Designing a minibinder against a Thermotogae cysteine methyltransferase

A tryptophan on a short helix is the landmark of this site on a cysteine methyltransferase from Thermotogae. Nearby lie a leucine-bearing loop and a helix rich in small residues. The binder is an 82-residue helical protein. All structures and binding effects described here are computed, and none has been measured.

Target sequence: MGGKSSLYKRIYETVRRVPRGKVATYGQIANIVGCTPRMVGFALAALKADDVPWHRIVNSKGTISLKDSDWGVIQRQMLEDEGIEFNEKKIDLARFGWQGDEY

Starting binder: SVERLLEILKAVLRGDDPDGAAFALFMRELGLSFSEEQKERFISHFSPETQEAFRAALKNGSAEDFERLYDLLKEEYAAQQQ

The two are predicted to dock like this:
């Protein structure tokens, strides 16, 4: 990996590849990029552009970690608008998980 | 509100957040949902060093800024638990 600017760019490019109606975990993105899940979280927290589908990234349990926060509520609404189904708090990653490792 | 955001942060720092997801959402809510006055009121609850780390993270947004802030917050909350 290059410097931190290069790392952020690679994270954002990878997240852009998650299609509408699918989700990926922070760990999945991290494995593709070659960084830690926390670095993916930091990159999304630093996100300024509105063309990166940050809402499609969920935790390893298939949940939104702060579902009751303003941004957690927005994230759930965006996912539901894309056809993602929640069973209580969880997304079925077998149904809705992005299979980026096959691309 | 500031009170709600403090509760969210406590949950983040107390909880098991190995992938950083909760911290990421906390920073987005602070940075994008609060006025500058509200941000400063929230930040004022922390030590001067942590306040500077918050301001750096909100201004620059680098991974180093977020790592430093996260480490300081973990330390500050650990001290409060003692």
């Amino acid at each position: 990996m290059g410097g931190k600017s290069s790392l952020y760019k690679r994270i954002y490019e990878t997240v852009r590849r998650v299609p509408r109606g699918k989700v990926a975990t922070y760990g999945q993105i991290a494995n593709i990029v070659g960084c830690t899940p926390r670095m993916v979280g930091f990159a999304l927290a630093a996100l300024k552009a509105d063309d990166v589908p940050w809402h499609r990234i969920v935790n390893s349990k298939g949940t939104i970690s702060l579902k009751d926060s303003d941004w957690g509520v927005i994230q759930r609404q965006m996912l539901e608008d894309e056809g993602i189904e929640f069973n209580e708090k969880k997304i079925d990653l077998a149904r809705f998980g992005w299979q980026g490792d096959e691309y | 509100s500031v009170e709600r955001l403090l509760e969210i942060l406590k949950a983040v720092l107390r909880g098991d957040d190995p992938d950083g997801a909760a911290f990421a959402l906390f920073m987005r809510e602070l940075g994008l949902s609060f006025s500058e006055e509200q941000k400063e009121r929230f930040i004022s609850h922390f030590s001067p060093e942590t306040q500077e780390a918050f301001r750096a993270a909100l201004k620059n947004g680098s991974a180093e800024d977020f790592e430093r802030l996260y480490d300081l917050l973990k330390e500050e909350y650990a001290a409060q638990q003692q």

Initially, the binder's second helix lies against target Tyr26, Gly41, Phe42 and Trp71. Its first helix reaches target Leu66, and its fifth covers Phe42, Ala45 and Ala46. Every substitution is made in the binder, and each design is built from and compared with the best design so far.

The first design combines p.Val12Leu and p.Arg28Gln and is predicted to leave binding about the same. In the first helix, Val12 grazes target Leu66, while leucine finds no steady partner. In the second, Arg28 hydrogen-bonds to the backbone of target Leu44 and rests against Trp54 and Trp71, whereas the shorter glutamine only brushes Ala45. These losses leave the tie unexplained, and the starting design stays.

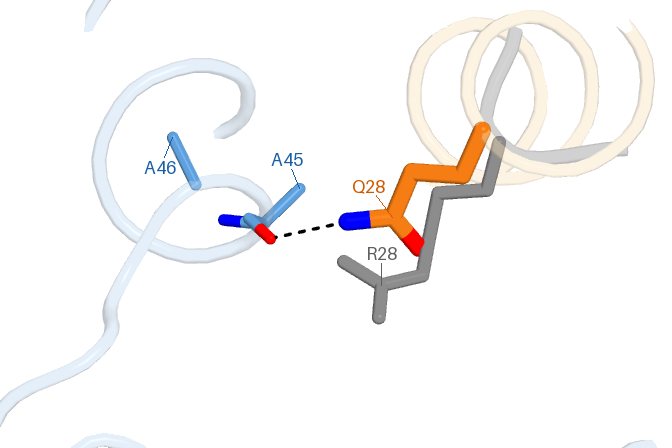
Substitution p.Arg28Gln near target Ala45 and Ala46, with the old binder overlaid on the new pose; the old side chain is gray, the new orange and target residues blue. These views use one predicted model apiece and draw its polar contacts as dashes; the text counts only contacts that most of the models share.

With p.Arg4His, in the first helix, little change is expected. Arginine hydrogen-bonds to the backbone of target Asp68, which histidine scarcely reaches. That bond appears dispensable, but the substitution brings no gain and is left behind.

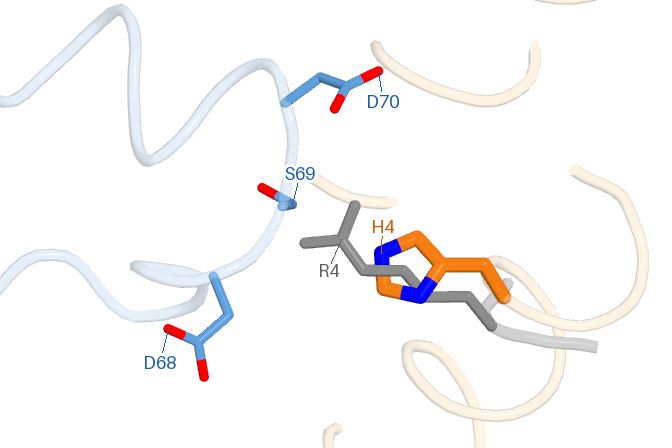
Substitution p.Arg4His beside target Asp68, Ser69 and Asp70.

A design carrying p.Ile8Tyr and p.Glu67Gln outperforms the start in silico. The binder's new Tyr8 keeps isoleucine's contact with target Leu66 and extends to Ser69. In the fifth helix, glutamine gives up the salt bridge to target Lys4 but still lies against Phe42. Elsewhere, binder Asp19 meets target Asn59, and binder Tyr70 hydrogen-bonds to Arg38. Broader coverage of the loop by an aromatic ring may contribute, though the substitutions cannot be judged separately. Both are carried forward.

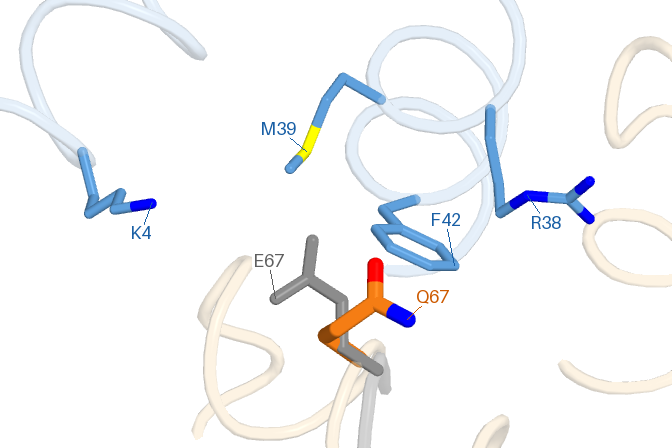
Substitution p.Glu67Gln with target Lys4, Arg38, Met39 and Phe42.

Together, p.Asp17Glu and p.Ser62Gly are predicted to diminish binding sharply. Both positions lie in binder loops, where Asp17 only skims target Arg38 and Ser62 skims target Tyr8. The variant cannot be placed reliably on the target. Such faint contacts do not explain this, though altered loop shape or flexibility might.

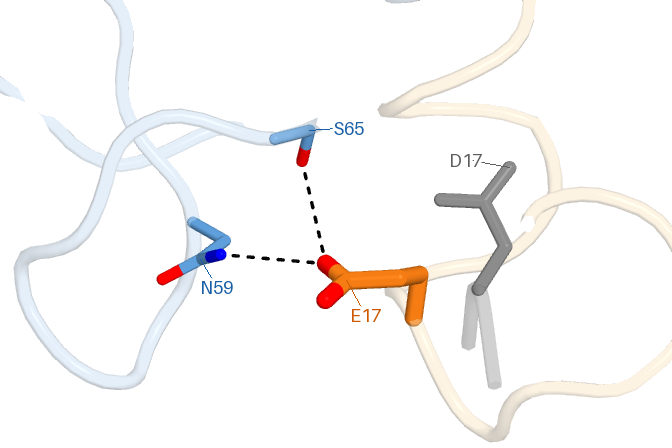
Substitution p.Asp17Glu with target Asn59 and Ser65.

The pairing of p.Asp17Ser and p.Gln67Phe is expected to hurt greatly. Serine removes a loop charge near target Arg38, and phenylalanine puts a bulky ring where glutamine meets Phe42. No dependable binding arrangement emerges. Both designs that replace Asp17 fare badly, suggesting a structural role, but each carries another possible cause.

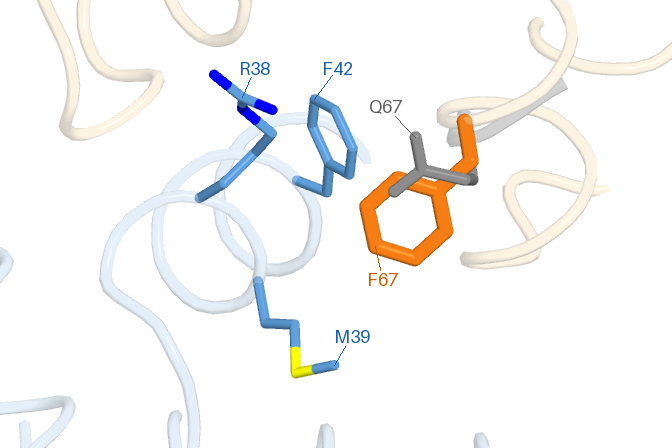
Substitution p.Gln67Phe near target Arg38, Met39 and Phe42.

With p.Tyr8Phe and p.Phe23Tyr, the design is expected to be a weaker binder. One ring loses a hydroxyl and the other gains one. Position 8 still touches target Leu66 and Ser69, and position 23, in the second helix, still touches Phe42, although binder Asp19 loses Asn59. These similar contacts do not reveal which change matters, and neither is kept.

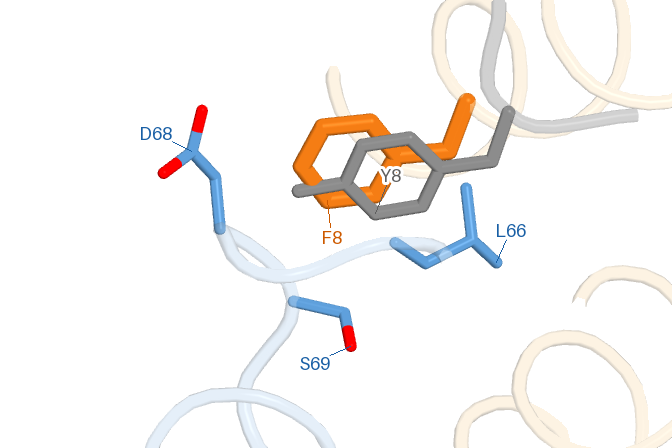
Substitution p.Tyr8Phe beside target Leu66, Asp68 and Ser69.

On its own, p.Phe66Met underperforms severely in silico. From the fifth helix, Phe66 covers target Phe42, Ala45 and Ala46, while the methionine variant has no trustworthy docked structure. A flat, rigid ring probably fits this nonpolar patch better than a flexible chain.

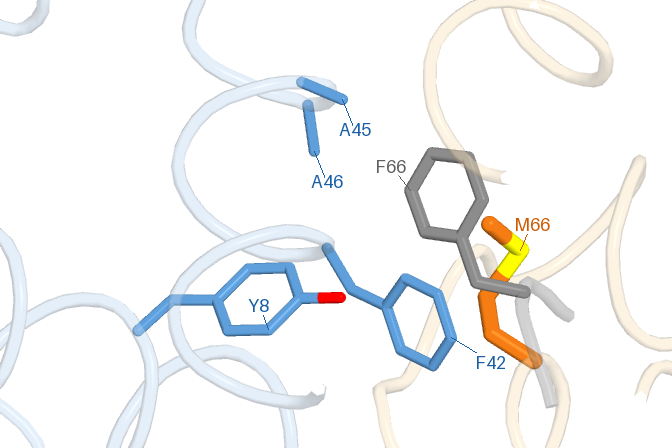
Substitution p.Phe66Met among target Tyr8, Phe42, Ala45 and Ala46.

Combining p.Gly61Leu with p.Phe66Gly is predicted to diminish binding. Glycine at 66 hardly reaches target Phe42. Leucine at loop position 61 retains the backbone hydrogen bond to target Tyr8 and adds contacts with Phe42 and Ala45. Binder Ala63 and Gln67 lose their target partners, while Pro18 and Asp19 gain target Lys61 and Ser60, respectively. Leucine may partly cover the patch the ring vacates, which would explain a milder setback than with methionine. Phe66 and Gly61 stay.

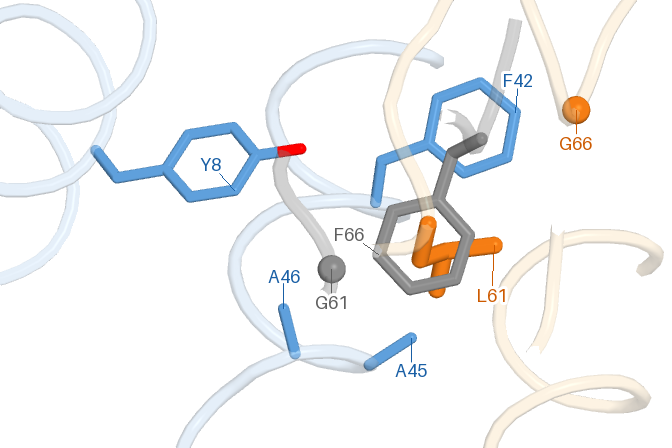
Substitutions p.Gly61Leu and p.Phe66Gly with target Tyr8, Phe42, Ala45 and Ala46.

The design with p.Phe23Pro and p.Ala24Lys is expected to be a far weaker binder. Both sit in the second helix, Phe23 against target Phe42 and Ala24 against Gly41. The new complex is too uncertain to interpret. Proline within a helix removes a backbone hydrogen bond, and lysine brings length and charge to a close approach, so either could be responsible.

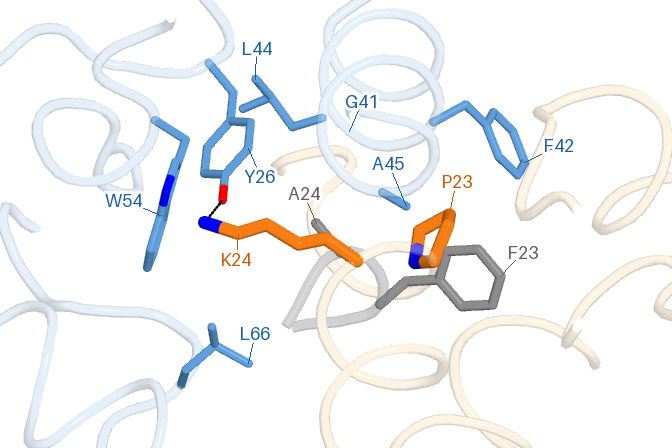
Substitutions p.Phe23Pro and p.Ala24Lys, with target residues including Gly41, Phe42 and Leu44.

Introducing p.Ala11Glu and p.Gly20Pro is predicted to boost binding greatly. Ala11, in the first helix, has no steady partner, but the longer glutamate reaches target Leu66. Gly20 only brushes target Arg38 and Gly41, whereas proline settles against Tyr26 and Pro37. Binder Asp19 trades its contacts with target Tyr26, Asn59 and Ser60 for a hydrogen bond to Ser65. Proline suits the start of a helix, as here, and may both stiffen it and add nonpolar contact. The credit belongs to the pair, which joins the best design so far.

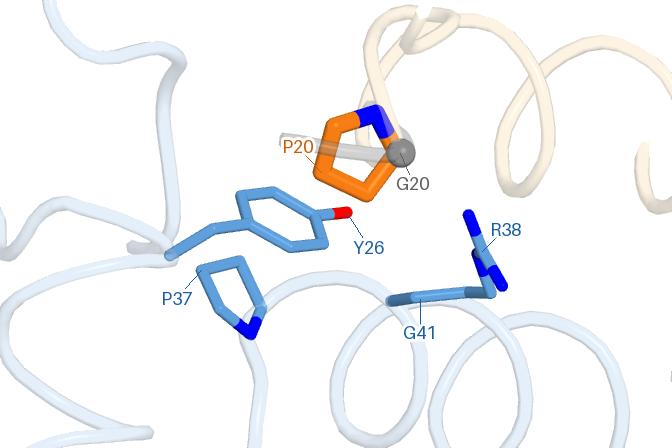
Substitution p.Gly20Pro with target Tyr26, Pro37, Arg38 and Gly41.

Making p.Glu29Arg alongside p.Lys59Ala is expected to hurt badly. Lys59, in the fourth helix, has no steady target contact. Glu29, in the second, lies against target Ser69, Asp70 and Trp71 and hydrogen-bonds to the backbone of Asp70 and Trp71. Its nearness to Asp70 makes a positive charge look attractive, yet the variant yields no credible complex. Arginine cannot accept hydrogen bonds from backbone amides as glutamate can, which is a plausible cause, though not an isolated one.

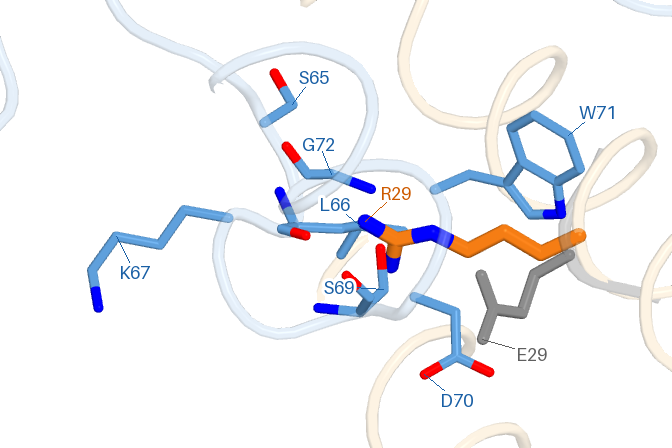
Substitution p.Glu29Arg overlaid on the earlier design's pose, near target Ser69, Asp70 and Trp71.

A design with p.Ala24Phe and p.Gln67Ala underperforms by a wide margin in silico. Ala24 fits against target Gly41 and Leu44, while phenylalanine touches Leu44, Ala45 and Trp54. Alanine at 67 still meets Phe42. However, binder Ala21 loses target Asn59, Met27 loses Ala45, and Gly61 loses its bond to target Tyr8. The ring may wedge the helices apart, consistent with the lysine result at position 24, although both designs include another substitution.

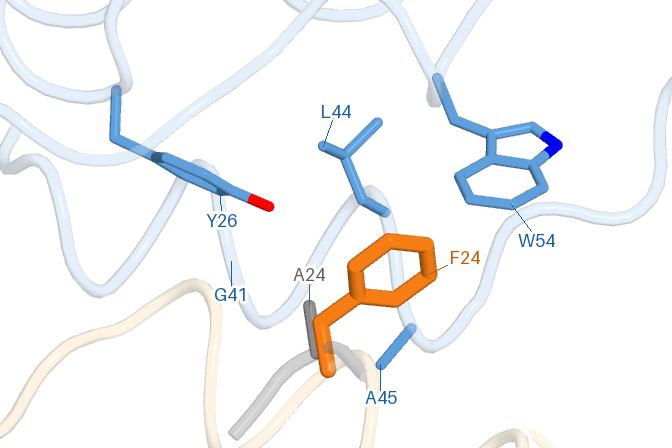
Substitution p.Ala24Phe among target Tyr26, Gly41, Leu44, Ala45 and Trp54.

The single substitution p.Gly31Arg is expected to help. Glycine in this part of the second helix makes no lasting contact, whereas arginine hydrogen-bonds to the backbone of target Ala45 and Leu47. Carbonyls at the end of a helix often lack partners, and a long, positively charged donor suits them. Replacing glycine may also steady the binder's helix. Arg31 is carried forward.

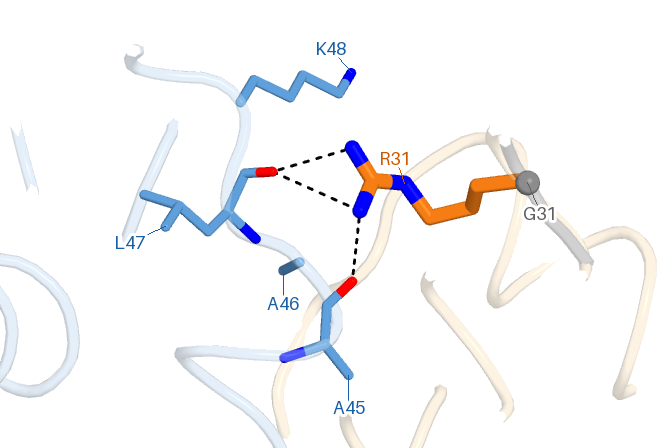
Substitution p.Gly31Arg beside target Ala45, Ala46, Leu47 and Lys48.

Next, p.Ala63Val, in the fifth helix, performs about equally in silico. Valine still rests on target Tyr8 but lacks alanine's backbone hydrogen bond to it. Meanwhile, the binder's own Tyr8 gains a bond to the backbone of target Asp68. These changes may offset each other, and alanine stays.

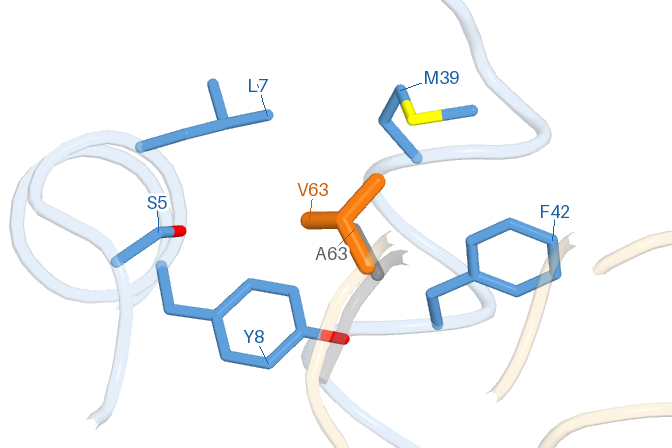
Substitution p.Ala63Val with target Ser5, Leu7, Tyr8, Met39 and Phe42.

Reversing a charge with p.Lys59Glu has no appreciable predicted effect. Lysine now just grazes target Lys48, and glutamate makes no steady contact, so lysine is retained. This tolerance points toward position 29 as the likelier cause of the earlier setback involving p.Lys59Ala.

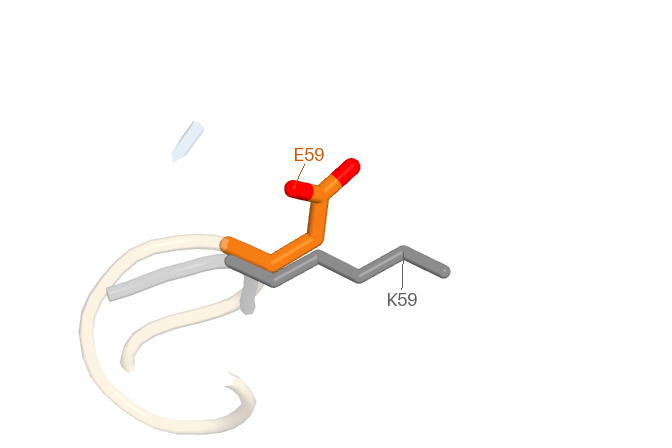
Substitution p.Lys59Glu, with no target residue close enough to be drawn.

With p.Asp19Ile, the design is expected to be a much weaker binder. This loop aspartate hydrogen-bonds to target Ser65, which the nonpolar isoleucine barely reaches. Binder Ala21, Ala22 and Leu25 also lose target Asn59, Leu66 and Ser65, respectively. New contacts from binder Tyr8 to target Asp68 and binder Ala24 to target Ala45 do not compensate. Aspartate probably anchors the start of the second helix, and it stays.

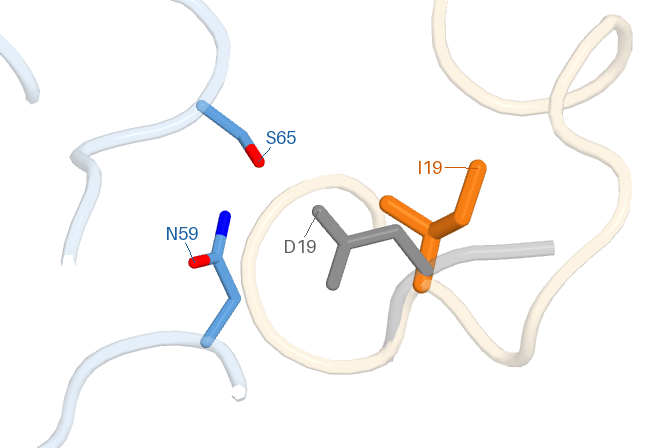
Substitution p.Asp19Ile near target Asn59 and Ser65.

The best design overall carries p.Ile8Tyr, p.Ala11Glu, p.Gly20Pro, p.Gly31Arg and p.Glu67Gln. It is predicted to bind far better than the start, with a confidently modelled interface.

Final binder: SVERLLEYLKEVLRGDDPDPAAFALFMRELRLSFSEEQKERFISHFSPETQEAFRAALKNGSAEDFQRLYDLLKEEYAAQQQ

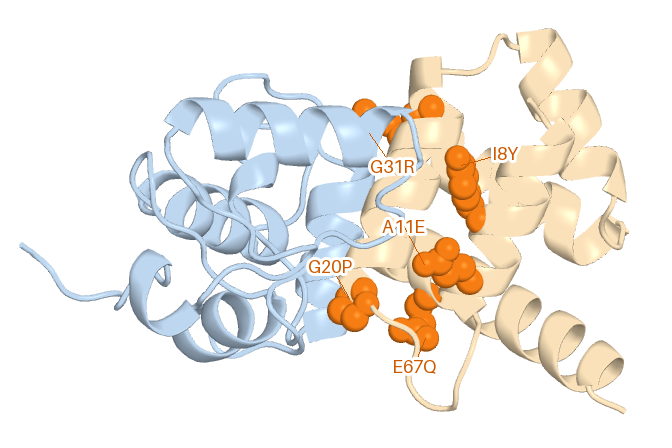
The final complex, with the target pale blue, the binder pale orange and side chains that differ from the start as orange spheres.

For this target, the predictions favor a second helix that fits closely and has polar anchors along it. The clearest evidence supports binder Asp19 bonding to target Ser65, Arg31 reaching the backbone of Ala45 and Leu47, and the ring of Phe66 covering Phe42, Ala45 and Ala46. Paired substitutions give more tentative support to binder Pro20 against target Tyr26 and Pro37, Phe23 and Gln67 against Phe42, a small Ala24 facing Gly41, Glu29 at the backbone of Asp70 and Trp71, and binder Tyr8 and Glu11 over Leu66.

Binder positions 4, 59 and 63 tolerate the changes tried. The predictions argue against a nonpolar residue at 19 or removal of the ring at 66, and, less certainly, against bulk at 24, proline at 23, a positive charge at 29 or replacement of Asp17.